Nanobody design against a Bacteroidales Fic family protein

The target was a Fic family protein from Bacteroidales, possibly a single domain of it: MLIQKMEDSYMTMRDMADVCDIKDLKYFRESYIIPPLEDELIERLYSNQPKHPKQKYRLTEAAKEWLTGKN

The starting nanobody, numbered sequentially rather than by an antibody scheme: DVQLQESGGGSVQAGGSLTLSCTASGLTSSKYVMGWYRQAPGKERELIATILSRGVPYYKDSVQGRFIITRDNTGDNTKSTVTLQMNRLKPEDTAVYYCNTVSFRTGEATWGQGTRVTVSS

Predicted starting complex, target first:
């Protein structure tokens, strides 16, 4: 599962799609980028420039804690 | 306060199916992520299925293609019901399954009490 493989690093959309072995970047953005951004599972590196050409994403702090499953 | 009510579970032979259900109530927005963890005897709890507030599902590789998570939200966003359909069950799926809700905006998380699933060979 992608979110379990992101760890503590910023990743480009290409990096994230490669981890998932998904080649259709439009599908990937619609399923793996936009929805988790809306739920604040992930966050942008360049928050004021959503379409920044070097945009990257990482897990939010709350998401990292949730993924541990430890309470 | 968010409260969870879990149902389903039980015993089934390998190859069988079970359906787990989880209803979250007392939700204060539409932005809760829900999912299931499971914990087998002697193992760490693992996240196996996630469903985002808009109904987008994510699965751990070990259950991909066998388990289906779906979600139905009430129109006023105070309740959400998540269903986990478990097909082609294997003995290694034997575990206690925990429903979970979380808001990543607030950090609020709530866990179910756990539902036992036993798959016999």
């Amino acid at each position: 599962m992608l979110i379990q493989k992101m760890e503590d690093s910023y990743m480009t959309m290409r990096d994230m799609a490669d981890v998932c072995d998904i080649k259709d970047l439009k599908y990937f953005r619609e399923s793996y980028i936009i929805p988790p951004l809306e739920d604040e599972l992930i966050e942008r590196l360049y928050s004021n420039q959503p379409k920044h050409p070097k945009q990257k994403y990482r897990l939010t702090e709350a998401a990292k804690e949730w993924l541990t499953g430890k309470n | 306060d968010v409260q969870l009510q879990e149902s389903g579970g039980g015993s089934v032979q390998a190859g069988g199916s079970l359906t787990l259900s989880c209803t979250a109530s007392g939700l204060t927005s539409s932005k809760y992520v829900m999912g299931w963890y499971r914990q087998a005897p002697g193992k760490e709890r693992e996240l196996i299925a996630t469903i985002l507030s808009r109904g987008v599902p994510y699965y751990k590789d070990s259950v991909q293609g066998r388990f289906i998570i779906t979600r139905d939200n009430t129109g006023d966003n105070t309740k959400s019901t998540v269903t986990l359909q478990m097909n082609r069950l294997k003995p290694e799926d034997t575990a206690v399954y925990y429903c979970n809700t979380v808001s990543f905006r607030t950090g609020e998380a709530t866990w179910g009490q756990g539902t036992r699933v036993t798959v016999s060979s």

All structures and effects on binding were computed, not measured.

Step 1 made the binder mutations L52V and Y59L in CDR2. L52 had rested against the target's helical prolines P35 and P36, while Y59 only grazed target M1. The modelled interface deteriorated sharply, and the starting design remained the current lead. No reliable binding pose emerged, perhaps because the shorter valine could not cover the prolines.

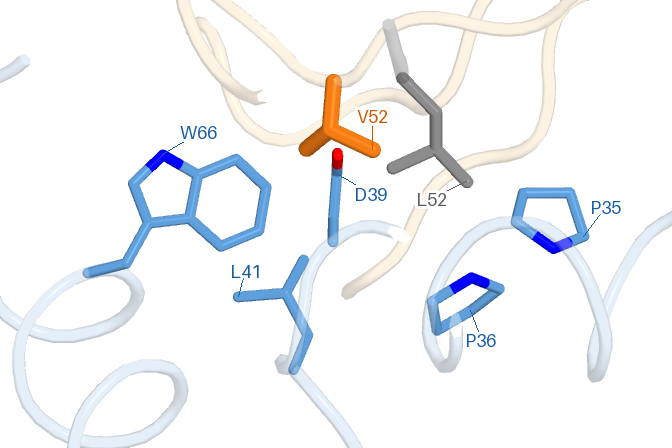
L52V near target P35, P36 and D39, with the old side chain gray, the new one orange and target residues blue. Only one of the repeated predictions is pictured each time, with dashes for its possible hydrogen bonds; a bond that most other predictions lack is treated as absent in the text.

Step 2 combined V33R, L52Y and R105N. Besides the proline contact, these changed CDR1's contact with target D39 and W66, and CDR3's salt bridge to target E40. The variant was expected to be a much weaker binder and was dropped. Its placement was uncertain; crowding by two larger side chains or the missing salt bridge may have contributed.

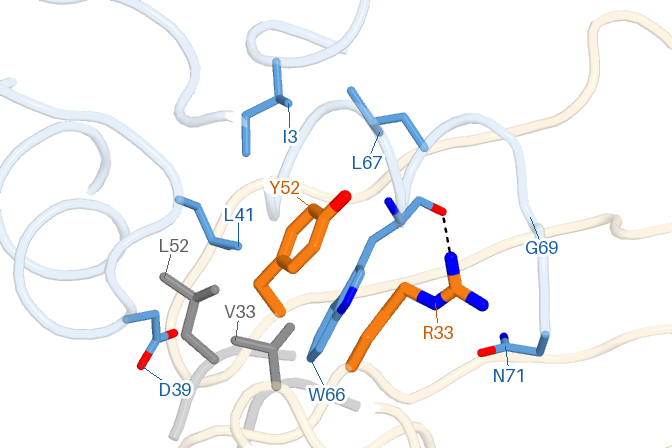
L52Y and V33R with target D39, L41 and W66.

In step 3, R54K, N100V and F104W were tried together. R54 had formed a salt bridge with target E38, N100 had hydrogen-bonded to target W66, and F104 had nestled among target E40, L41, A62, A63 and W66. Much weaker binding was predicted, so none was kept. With no dependable pose, one could only suspect that tryptophan overfilled the phenylalanine's site.

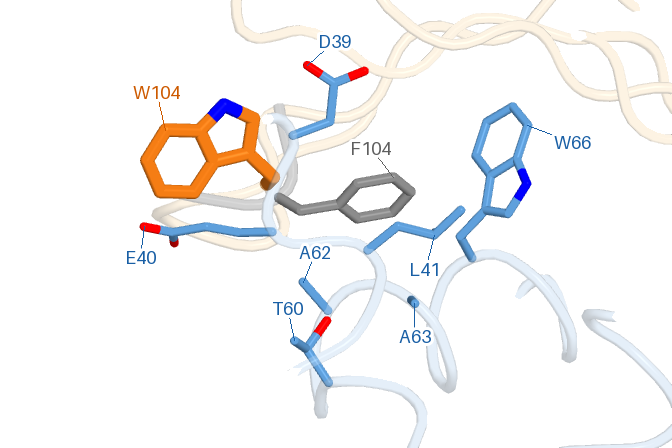
F104W among target E40, L41, A62, A63 and W66.

Step 4 introduced V33T, L52M and V56I, at positions that together covered target P35, P36, D39 and W66. The modelled interface deteriorated greatly, and the current lead stood. These fairly conservative mutations left no convincing pose, suggesting that this patch was sensitive to side-chain shape.

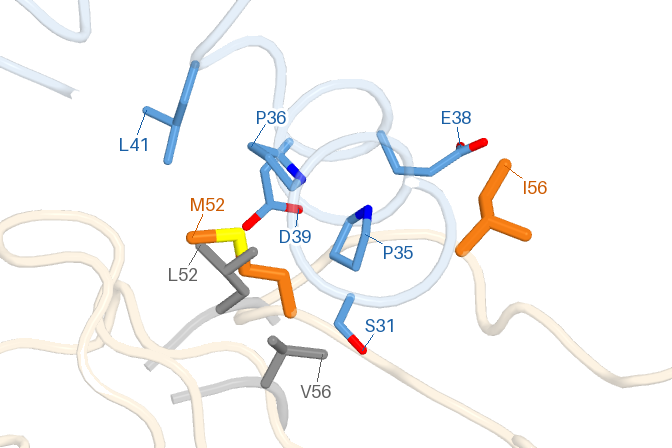
L52M and V56I beside target P35, P36 and D39.

L52A, S53Y and F104L made up step 5. S53 had hydrogen-bonded to target D39 through both backbone and side chain, while L52 and F104 supplied hydrophobic packing. The result, expected to be a far weaker binder, was discarded. It could not be placed reliably, plausibly because two hydrophobic contacts shrank while a small polar residue became bulky.

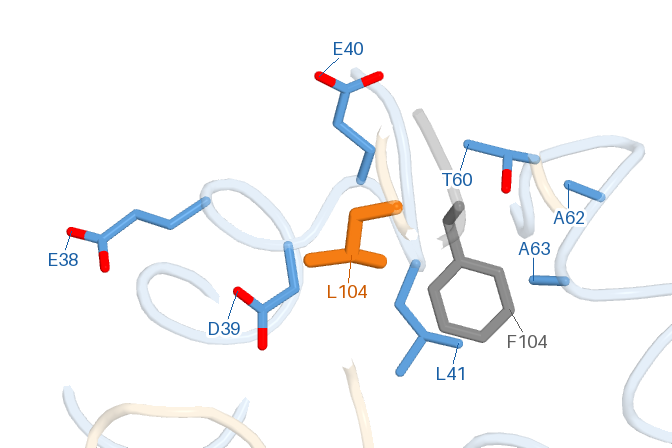
F104L laid onto the earlier design's pose, near target L41, A62 and A63.

Step 6 paired Y59L with A109S. Y59 had lightly touched target M1, and A109 in CDR3 had no stable partner. The modelled interface improved, making this the current lead. L59 still brushed M1, and S109 just reached target N71. The added hydroxyl may have suited that polar residue, though such faint contacts explained little. Tolerance of Y59L here pointed to L52V as the likelier problem in step 1.

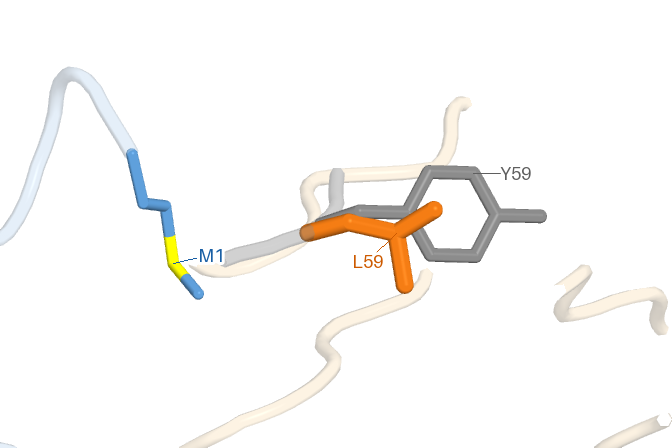
Y59L next to target M1.

Step 7 tested V102F and R105K in CDR3, where V102 had leaned on target W66 and R105 had paired with target E40. This variant was expected to be a weaker binder and was set aside. F102 reached target A62 and N71 as well as W66, and K105 kept the salt bridge, so the contacts did not explain the decline.

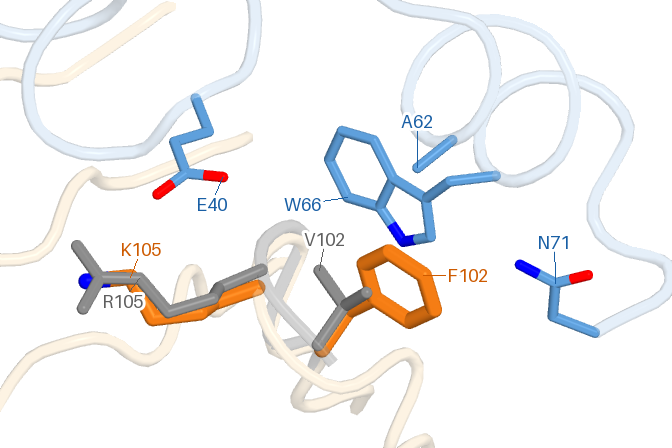
V102F and R105K with target E40, A62, W66 and N71.

Step 8 brought together T50S, V102F and S103R. T50 and V102 had both touched target W66, whereas S103 made no lasting contact. A stronger binder was predicted, and all three mutations entered the current lead. S50 stayed against W66, F102 spread across target A62, W66 and N71, and R103 found no steady partner. Binder Y37 and N100 gained hydrogen bonds to N71, with N100 giving up its bond to W66. Broader aromatic packing may have helped, but step 7 showed that V102F did not guarantee a gain.

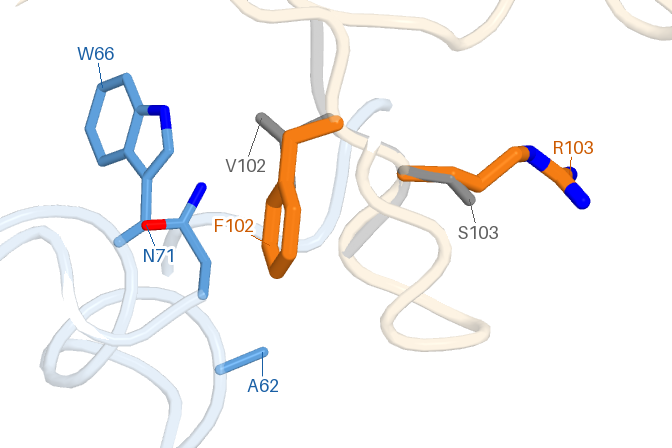
V102F and S103R with target A62, W66 and N71.

Step 9 applied F102L, F104L and S109E. Both phenylalanines had contacted target A62 and W66, and S109 by now hydrogen-bonded to target N71. The modelled interface deteriorated severely, leaving the current lead in place. No trustworthy pose remained; the leucines may have been poor substitutes for flat rings against the tryptophan.

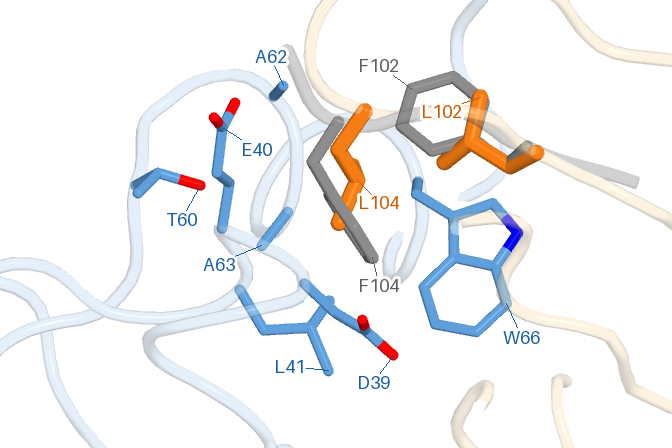
F104L and F102L near target L41, A62, A63 and W66.

For step 10, the mutations were V33M, L59T and F104Y. V33 had met target D39 and W66, L59 had skimmed target M1, and F104 occupied the site around target L41 and A63. Predicted binding was much weaker, and the variant was dropped. Its pose was unresolved, but burying a tyrosine hydroxyl in that largely nonpolar site could have been costly.

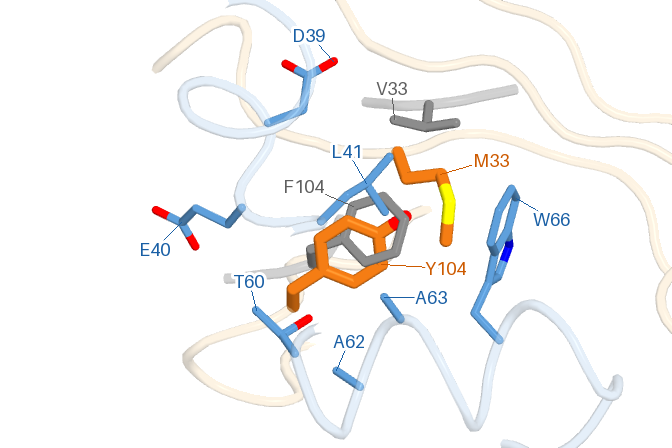
F104Y and V33M with target D39, L41, A63 and W66.

Step 11 coupled R54N with F104W. R54 had lain against target P35 while pairing with target E38, and F104 sat beside target W66. The modelled interface deteriorated markedly, so neither was retained. There was no secure pose to inspect, and either the lost charge or the larger ring might have been responsible.

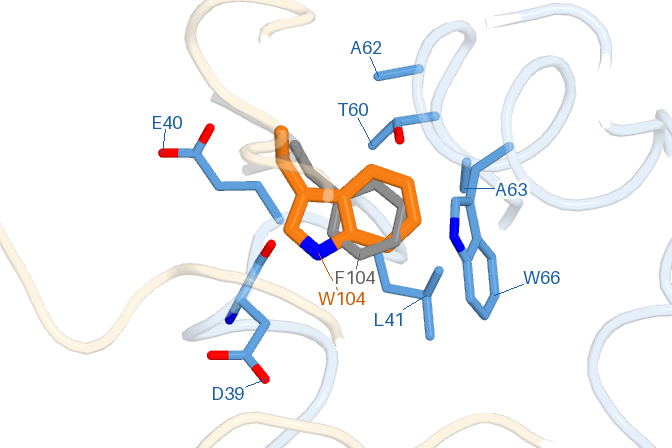
F104W beside target L41, A62, A63 and W66.

Step 12 made K31E, R54K and S109V. K31 in CDR1 and R54 had both formed salt bridges with target E38, and S109 had bonded to target N71. Expected to be a much weaker binder, this design was not kept. E31 and K54 made only glancing contact with E38, V109 lost its hold on N71, and binder Y37 and N100 lost their bonds to N71 too. Placing glutamate near the target's acidic E38 and D39 probably added repulsion.

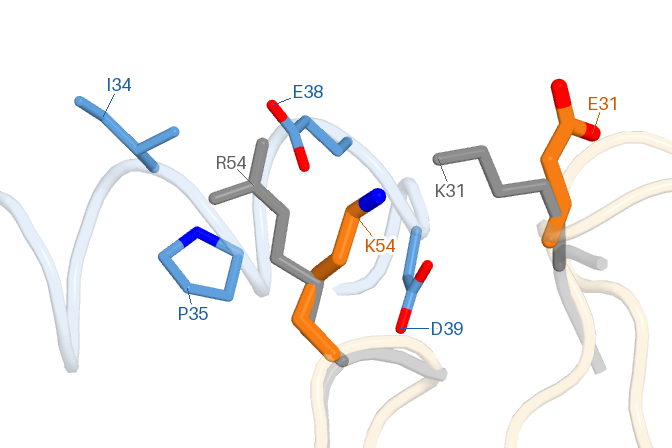
R54K and K31E near target P35, E38 and D39.

Step 13 consisted of S53N, L59Y and R105K. S53 had hydrogen-bonded to target D39, L59 had grazed target M1, and R105 had formed a salt bridge with target E40. The modelled interface improved, and the variant became the current lead. The restored Y59 made a backbone-to-backbone hydrogen bond with M1, N53 had no steady contact, and K105 touched E40 without a salt bridge. Binder K31 and L52 settled against D39, and K31 traded its salt bridge with target E38 for a bond to that residue's backbone. This rearrangement may have outweighed the lost polar contacts, though no single mutation could be credited.

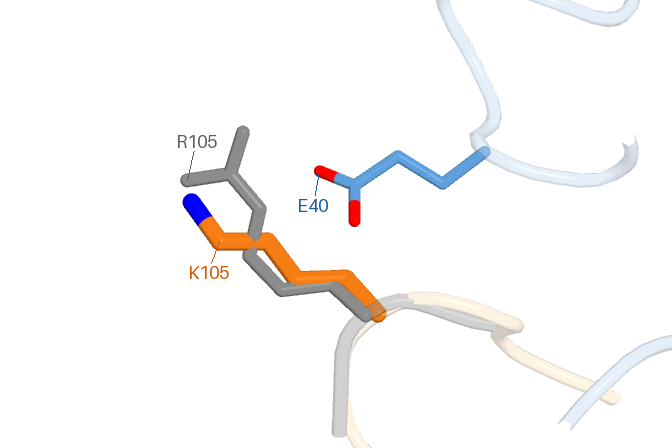
R105K beside target E40.

In step 14, S50F and Y58T accompanied F104W. S50 and F104 had both contacted target W66, while Y58 had covered target I3 and Q4 and hydrogen-bonded to the latter. A far weaker binder was predicted, and the current lead was unchanged. No clear pose formed, possibly because two enlarged side chains crowded W66.

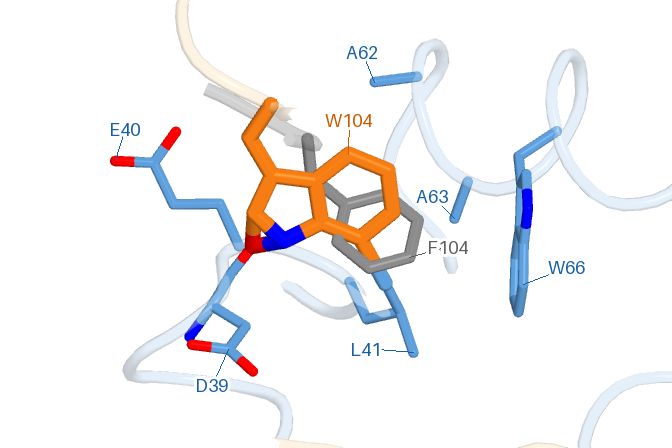
F104W with target E40, L41, A63 and W66.

Step 15 tried R54L and Y58E, replacing the partner of target P35 and E38 and that of target I3 and Q4. The modelled interface deteriorated, and both were rejected. L54 scarcely reached P35, while E58 shifted to target M1 and L2 and bonded to the backbone of L2 and I3. Binder D61 gained a salt bridge to target K5, but this apparently did not repay the lost E38 bridge and lost hydrogen bonds to target G69 and N71.

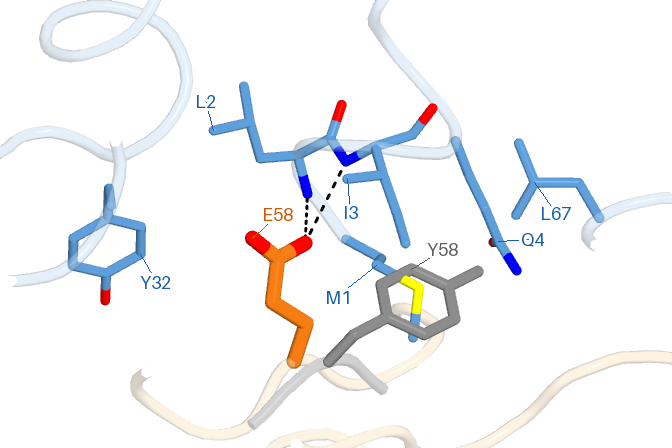
Y58E near target M1, L2, I3 and Q4.

V33I, L52I and G55R followed in step 16. V33 had touched target W66, L52 had covered target P35, P36 and D39, and G55 had brushed target S31 and P35. The variant was expected to bind much more weakly and was discarded. Without a reliable pose the cause stayed open, though altered branching at 52 or loss of a flexible glycine could have distorted CDR2.

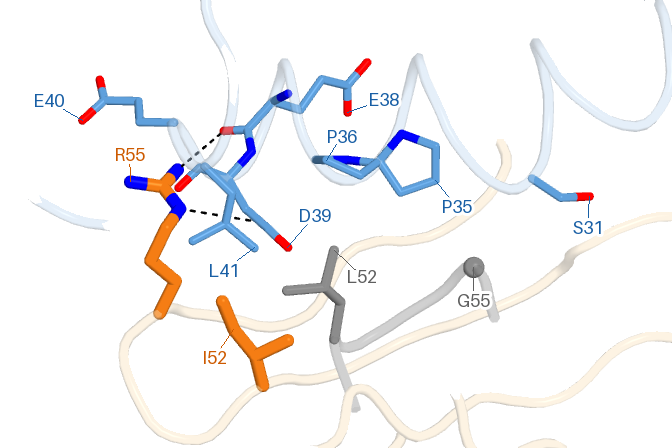
L52I and G55R with target S31, P35, P36 and D39.

Step 17 combined P57T with the reversions S50T and K105R. S50 had contacted target W66, K105 had touched target E40, and P57 had no steady partner. The modelled interface deteriorated steeply, and the current lead stood. T50 still met W66, R105 regained its salt bridge, and T57 stayed unengaged, but binder K31 lost target E38 and D39, and binder V33 moved from W66 to D39. Since both restored residues had served in earlier leads, losing the proline's backbone restraint was a plausible, unproven cause.

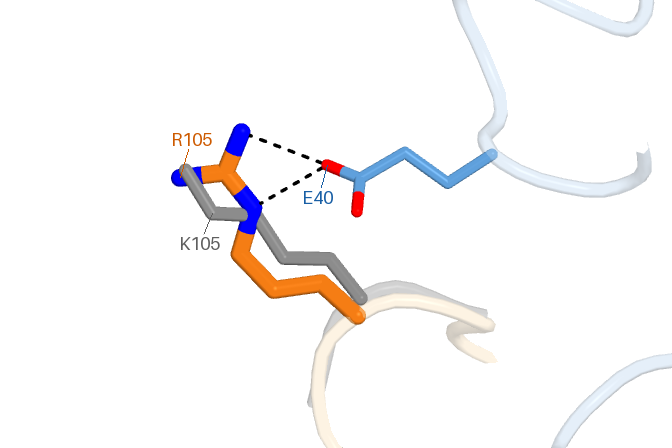
K105R next to target E40.

The best design came from step 13 and was expected to be a much stronger binder than the start. It carried T50S, S53N, V102F, S103R, R105K and A109S: DVQLQESGGGSVQAGGSLTLSCTASGLTSSKYVMGWYRQAPGKERELIASILNRGVPYYKDSVQGRFIITRDNTGDNTKSTVTLQMNRLKPEDTAVYYCNTFRFKTGESTWGQGTRVTVSS

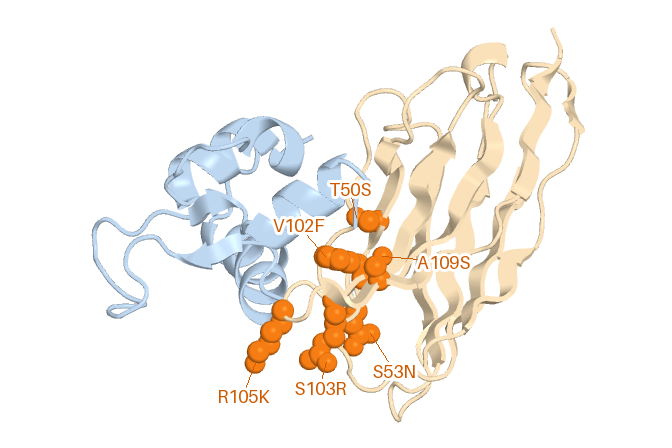
The final complex, with the target pale blue, the binder pale orange and side chains that differ from the start as orange spheres.

Overall, the predictions favored a binder that surrounded target W66 with aromatic F102 and F104, compact V33 and S50, and framework Y37 and L47. They favored leucine at binder position 52 over the target's two prolines, and tyrosine at 58 against target I3 and Q4. Basic side chains at binder positions 31, 54 and 105 suited the target's acidic E38 to E40, while polar Y37, N100 and S109 suited target N71.

The predictions argued against an acidic residue at binder position 31 and against replacing V33, L52, R54, Y58 or F104. Every variant that changed one of these fared worse, even with conservative substitutions, although each also carried other mutations, so the evidence was firmest for the repeatedly tested L52 and F104.